# Designing a nanobody against MoaC

The target is the probable cyclic pyranopterin monophosphate synthase (MoaC) of Pyrobaculum aerophilum.

Target sequence: MIVDISKKPDVFRYARASANADVKKCNTAVAAKAATVASRYLPFLHPLPLSATAWCKDGKFYVEGIAHWQTGVEMDVLFGVLVGLLGSGAVKIENLRVEIKQKQTTPPIIENVNTSEAPITREGDLVASAYGRMKVVNLDIVKNPVEKGHPIYAAQTAAALNAKRLCELLGGPCPSVQHFKIEIITSDSVEVRTFIKARDITPAPEALFSAGVALLTIWDMIKKYEKDENGQYPYTYISELHLD

Starting nanobody, numbered sequentially rather than by an antibody scheme: EVQLVESGGGLVQPGGSLTLSCAASGFTFSSYDLAWYRQAPGKKRELVAYISSGGSTVYMDSVKGRFTISRDNAKNSVYLQMNSLRAEDTAVYYCAAEYGDSYIDYWGQGTLVTVSS

Structure prediction before any mutation:
Amino acid sequence: MIVDISKKPDVFRYARASANADVKKCNTAVAAKAATVASRYLPFLHPLPLSATAWCKDGKFYVEGIAHWQTGVEMDVLFGVLVGLLGSGAVKIENLRVEIKQKQTTPPIIENVNTSEAPITREGDLVASAYGRMKVVNLDIVKNPVEKGHPIYAAQTAAALNAKRLCELLGGPCPSVQHFKIEIITSDSVEVRTFIKARDITPAPEALFSAGVALLTIWDMIKKYEKDENGQYPYTYISELHLD
Amino acid sequence: EVQLVESGGGLVQPGGSLTLSCAASGFTFSSYDLAWYRQAPGKKRELVAYISSGGSTVYMDSVKGRFTISRDNAKNSVYLQMNSLRAEDTAVYYCAAEYGDSYIDYWGQGTLVTVSS
């Protein structure tokens, strides 16, 4: 279910997300673009007219966004960080989180940063596996249907669809997927493992992307139960996401 | 003007019960998700129980089986039945309302629950 927001007023919605990763060059253009189209990839997001900016500093990748709209933008900027890091060649991502989200009556200031593009290479193994872990407050909710649907089943479907769609965001040739498998386990956290076999080019970025999309889909479906009194997520974040 | 007014807090012995009520006005109650939060002294405010506009319920693990959230759309009210109360349940309890996004739109002023011998 995409939640009914038809009666919500437009206000300025701001969020900033970040993650740690060791990348040589930051693809901030890809990150900003991805944030603006996140609702096409995360199945329960409302479309909105997002303005987004991305930058790197001191081993962290940032995306911030603003919209004058009915819904918050934190899932959109999280998606932008994920795609931006994959477009920057990251193979290990840590602490993908919302740093802050806000409603405002006036536009927040977004710093201008220089964007750069770094093409990713498609050299590597034709079989790839990825692992991701997300910390959550309410593990039992992940295991059961919520009003939006079943978080695990929705995440499996979103991941499978998105395993074939990263190249839409990054450009260049798409791997021809021959096999996709996903396993989601709830232990003391939400853990995901993806496995992809492809023809001709490595699906390593797609293994990471599909794992990240699975976790972000679960997060989006449970986010109303995860936030604190100020609407922030101090205890909900993707702690690790990496190739096996 | 939107109002959320909590009542029913007080002093209760361990093992006892209380019912908290929250009366709402100034918005279309049936369209909103409702929640109870609590804040113990020196602690951060935390979600206790959540009830969607569709009636789906969610509880934090430490209160499952002891607390029950319910809503009455005809009375514009949400309730928290608290049973088997423990000292660690001592807190200010806040009613909250949310429509369709990741922000709490409205907060009540809170009602104090003290669980003590």

All structures and outcomes here are computational predictions of the interface, not measurements.

## Step 1: D33W/Y50G/V58F

With D33W/Y50G/V58F, the modelled interaction gets weaker, so the starting design remains the reference, the design to beat. In the binder's CDR1, Trp33 removes a like-charge pairing with target Glu147 but gives up a salt bridge to target Lys224, resting instead against that lysine and target Tyr225. In CDR2, Gly50 loses the tyrosine's contacts with those two residues, while Phe58 keeps the valine's partners, target Ile141 and Tyr225. The lost salt bridge and aromatic packing are plausible costs, though the three changes cannot be separated.

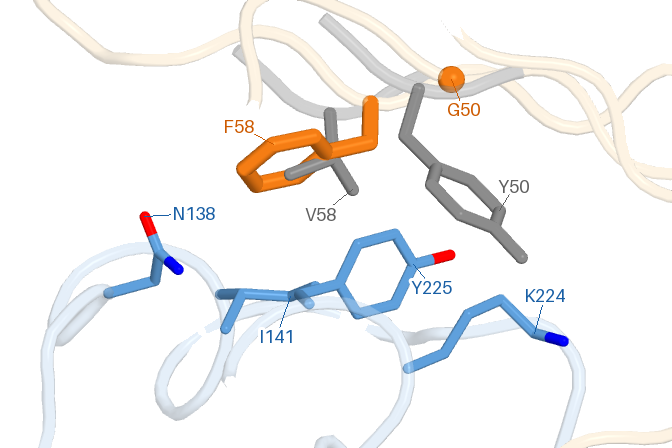
V58F and Y50G near target Ile141, Lys224 and Tyr225, with old side chains gray, new ones orange and target residues blue. Dashes in these pictures mark polar contacts in a single prediction; some don't hold up in repeat predictions, and the text doesn't count them.

## Step 2: V58Y

V58Y alone is predicted to impair binding severely, and is dropped. Binder Val58 sits against target Ile141 and Tyr225, a hydrophobic patch suited to a compact nonpolar side chain. With tyrosine, the nanobody cannot be placed reliably on the target. Its bulk or its hydroxyl may fit poorly, but there are no dependable contacts to confirm either.

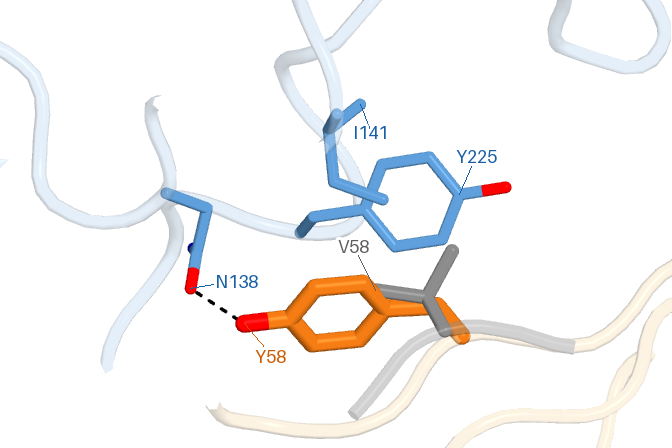
V58Y beside target Asn138, Ile141 and Tyr225.

## Step 3: S31Y/D61K/S102D

After S31Y/D61K/S102D, predicted binding is much stronger, and this design becomes the reference. In the binder's CDR3, Asp102 keeps the serine's backbone hydrogen bonds to target Lys101 and Lys227 and adds salt bridges to target Lys8 and Arg13. In the framework, Lys61 lies against target Asp140, replacing an aspartate that brought two negative charges together. In CDR1, Tyr31 leans on target Lys7, which serine only grazed. Better charge matching is a likely explanation, although no single change can be credited.

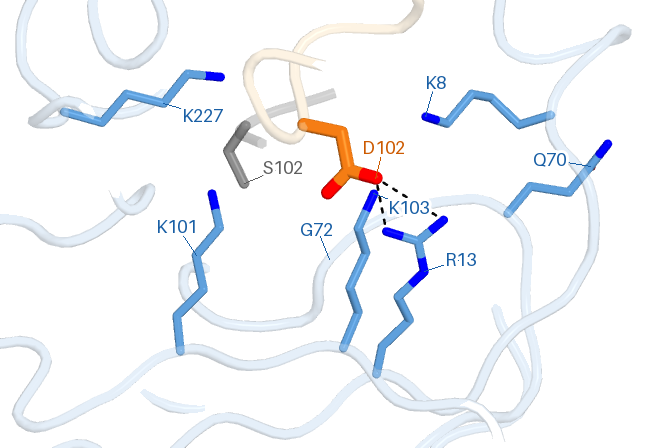
S102D among target Lys8, Arg13, Lys101, Lys103 and Lys227.

## Step 4: S52H

S52H leaves predicted binding about the same, and the reference stands. Ser52, in the binder's CDR2, already hydrogen-bonds to target Glu147; histidine keeps that bond and adds one to target Tyr225. Elsewhere, binder Asp101 gains a salt bridge to target Lys223 but approaches the like charge of target Asp220, and binder Asp102 loses its backbone bond to target Lys227. The gains and losses may cancel.

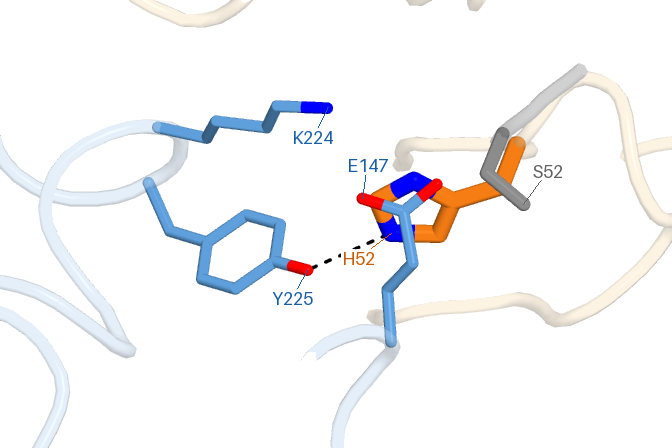
S52H near target Glu147, Lys224 and Tyr225.

## Step 5: Y31S/G100N

The predicted effect of Y31S/G100N is negative, so the pair is discarded. Binder Ser31 gives up the ring's packing against target Lys7. In CDR3, where Gly100 only brushed the target, Asn100 meets target Val3 and hydrogen-bonds to the backbone of target Asp4. However, its binder neighbours Tyr99 and Asp101 lose contact with target Ile5 and Val3, respectively. Replacing a flexible glycine may disturb the loop, but either change could be responsible.

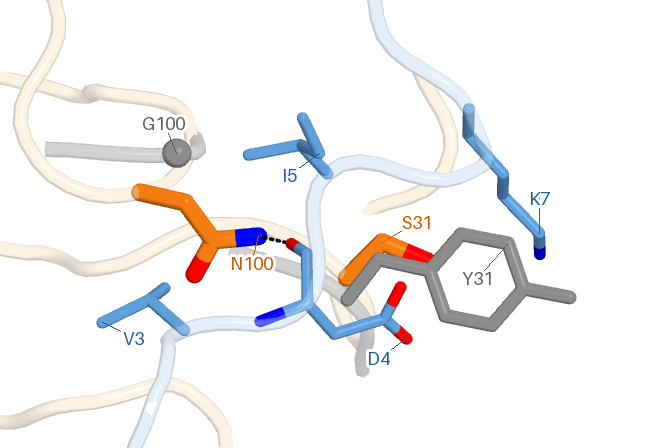
G100N and Y31S with target Val3, Asp4, Ile5 and Lys7.

## Step 6: Y31S/S52H/T57I/Y103F

Y31S/S52H/T57I/Y103F is predicted to improve binding slightly, and all four changes enter the reference. Binder Ser31 now hydrogen-bonds to target Lys7, so this position can make contact without a ring. Binder His52 again links target Glu147 and Tyr225, while position 57 makes no lasting contact as either threonine or isoleucine.

In CDR3, Phe103 loses the tyrosine's hydrogen bonds to the target backbone but still lies against target Lys101, Gln102, Lys103, Asn230 and Gly231. This suggests that the hydroxyl is dispensable. Binder Gly100 also gains a backbone bond to target Lys224. The source of the small gain is unresolved.

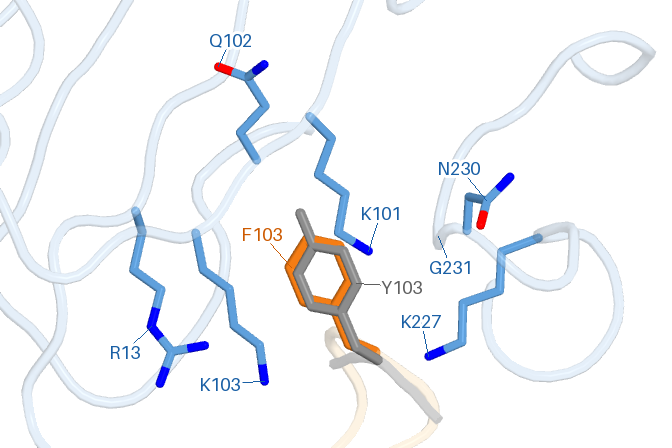
Y103F beside target Lys101, Gln102, Lys103, Asn230 and Gly231.

## Step 7: H52V/D102W

With H52V/D102W, predicted binding is weaker, and the reference is kept. Binder Val52 still touches target Glu147, but its side chain cannot form the histidine's hydrogen bonds. Binder Trp102 spreads across target Val11, Arg13, Gly72, Lys101 and Lys103, at the price of the salt bridges to target Lys8 and Arg13. In such a basic patch, broad packing may be a poor substitute for negative charge, although valine may share the blame.

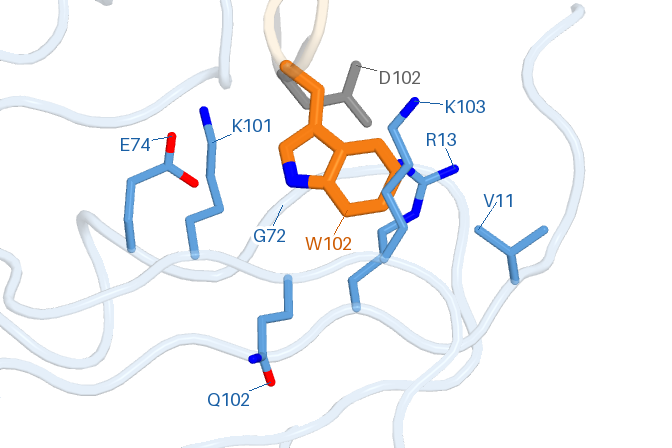
D102W among target Val11, Arg13, Gly72, Lys101 and Lys103.

## Step 8: H52T/S56H/D101E

The modelled interaction is essentially unchanged by H52T/S56H/D101E, which is not carried forward. In the binder's CDR2, Thr52 keeps the bond to target Glu147 but loses target Tyr225. Binder His56 reaches further than serine, bonding to the backbone of target Pro145 and touching target Val146 and Glu147. In CDR3, Glu101 reproduces the aspartate's salt bridges to target Lys148 and Lys223. Binder Gly100 and Asp102 lose backbone bonds, perhaps offsetting the new contacts.

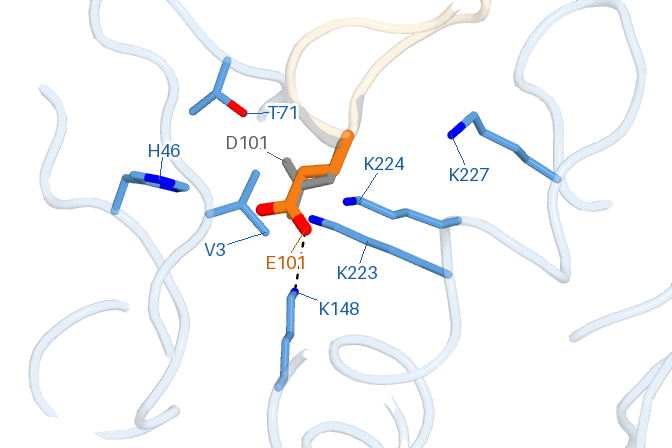
D101E near target Val3, Lys148, Lys223, Lys224 and Lys227.

## Step 9: V58Y/D102V

V58Y/D102V has a strongly negative predicted effect and is discarded. No trustworthy arrangement of the complex emerges, so we can reason only from the old contacts. Binder Val102 cannot form salt bridges with target Lys8 and Arg13. Yet V58Y was already very damaging alone in step 2, so the cost of D102V itself is unknown.

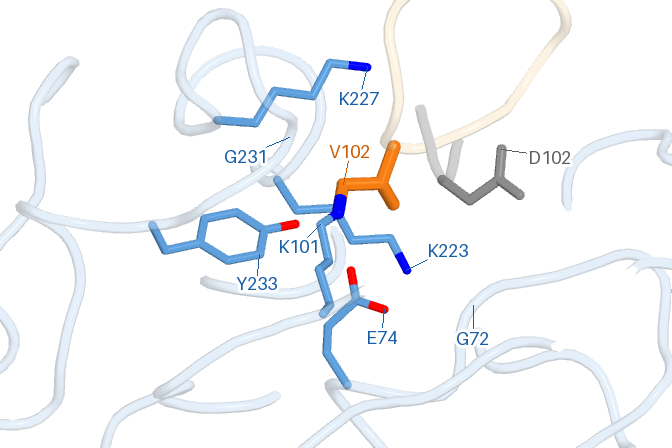
D102V with target Gly72, Glu74, Lys101 and Lys227.

## Step 10: S56N/D101E

With S56N/D101E, the modelled interaction gets slightly stronger, giving a new reference. Binder Asn56 only skims target Val146 and Glu147, little more than serine did. Binder Glu101 retains the aspartate's contacts, including the salt bridges to target Lys148 and Lys223 and the nearby like charge of target Asp220. Binder Asp102 loses its backbone bond to target Lys227. These contacts do not explain the gain.

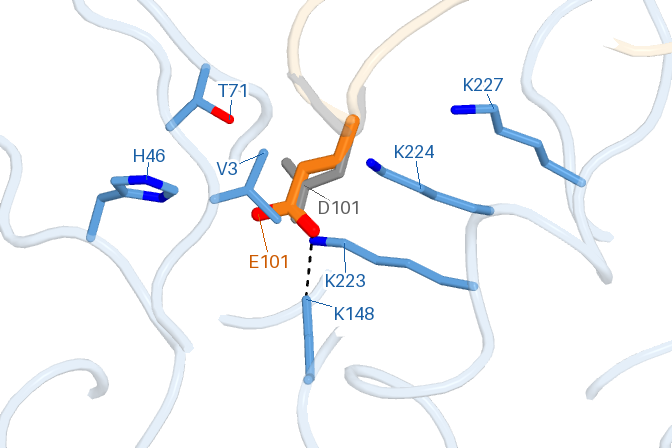
D101E surrounded by target Val3, Lys148, Lys223, Lys224 and Lys227.

## Step 11: Y99K/G100L/F103R

Y99K/G100L/F103R is predicted to impair binding greatly, and the reference stays. In its CDR3, Tyr99 lies along target Asp4, Ile5, Lys7 and Lys8, Gly100 bonds through its backbone to target Lys224, and Phe103 covers target Lys101 to Lys103. The variant has no reliable placement. Adding positive charges beside so many lysines probably causes repulsion, while losing the rings and the glycine may also spoil the loop's fit.

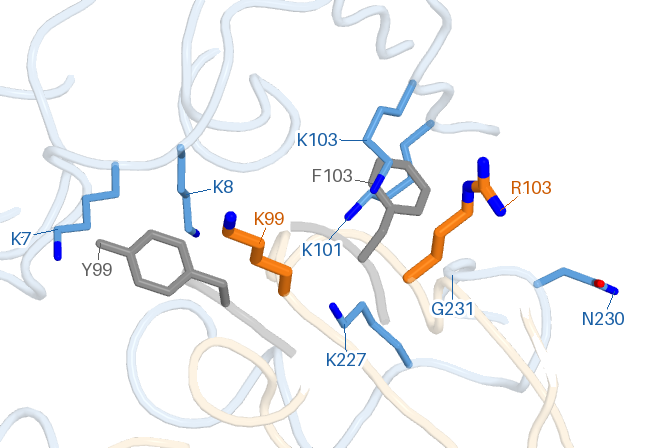
F103R and Y99K with target Lys7, Lys8, Lys101, Lys103 and Lys227.

## Step 12: S53D/G54S

Predicted binding is slightly weaker with S53D/G54S, so neither change is kept. These binder CDR2 positions make no persistent target contact before or after. The losses occur elsewhere: binder Ser31, Tyr50 and Lys61 give up contacts with target Lys7, Lys224 and Asp140, respectively. An indirect effect on loop shape is possible.

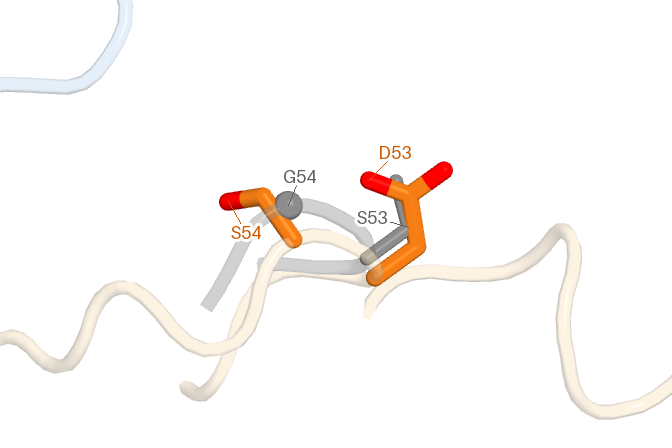
S53D and G54S, with no target residue near enough to draw.

## Step 13: H52N

The predicted effect of H52N is about neutral, and histidine stays. Binder Asn52 preserves the hydrogen bond to target Glu147 but loses the ring's packing and its bond to target Tyr225. As in step 4, histidine's extra contacts seem to add little.

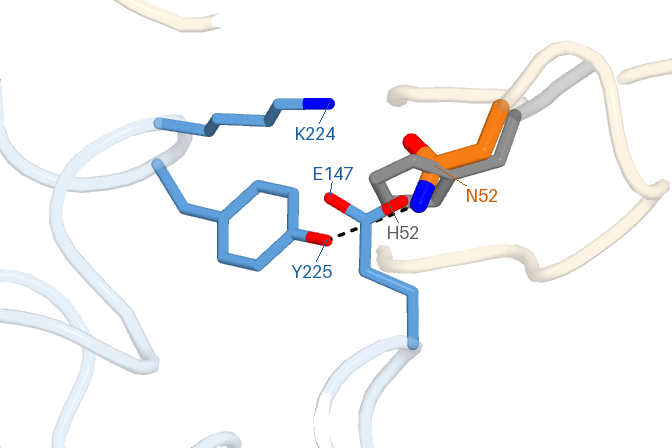
H52N beside target Glu147, Lys224 and Tyr225.

## Step 14: Y99Q

Y99Q makes little difference to predicted binding, and the reference keeps its tyrosine. Binder Gln99 retains the packing and backbone bond with target Lys8 while losing contact with target Asp4, Ile5 and Lys7. The ring therefore seems less important than its contacts suggest, and its loss alone is unlikely to explain step 11.

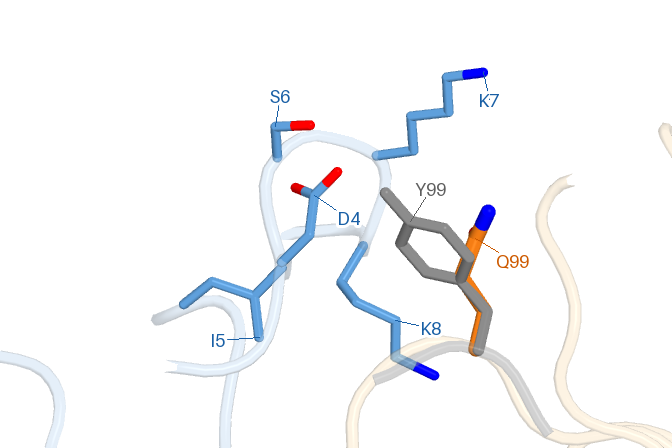
Y99Q alongside target Asp4, Ile5, Ser6, Lys7 and Lys8.

## What this target wants

The best design is the reference from step 10, which differs from the start by S52H/S56N/T57I/D61K/D101E/S102D/Y103F. Its interface is confidently modelled, and its predicted binding is far stronger than that of the starting nanobody.

Final sequence: EVQLVESGGGLVQPGGSLTLSCAASGFTFSSYDLAWYRQAPGKKRELVAYIHSGGNIVYMKSVKGRFTISRDNAKNSVYLQMNSLRAEDTAVYYCAAEYGEDFIDYWGQGTLVTVSS

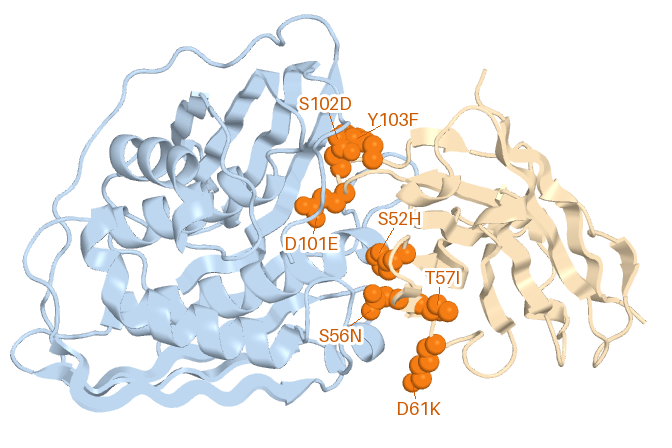
The final complex, with the target pale blue, the binder pale orange and side chains that differ from the start as orange spheres.

The predictions favor an acidic CDR3 against this lysine-rich surface. Binder Glu98 pairs with target Lys227, Glu101 with target Lys148 and Lys223, Asp102 with target Lys8 and Arg13, and Asp105 with target Lys8. Charge matching is local, however: the largest gain includes replacing an acid with lysine at binder position 61, opposite target Asp140.

The favored designs also keep compact Val58, aromatic Tyr50 and acidic Asp33 on the binder, around target Ile141, Lys224 and Tyr225, along with glycine at binder position 100 and an aromatic ring at 103. Binder position 52 accepts several side chains that hydrogen-bond to target Glu147, and position 99 accepts tyrosine or glutamine.

The clearest thing to avoid in the binder is tyrosine at 58. On the weaker evidence of combined changes, the predictions also disfavor positive charges at 99 and 103, larger residues at 100, glycine at 50 and hydrophobic replacements for Asp102.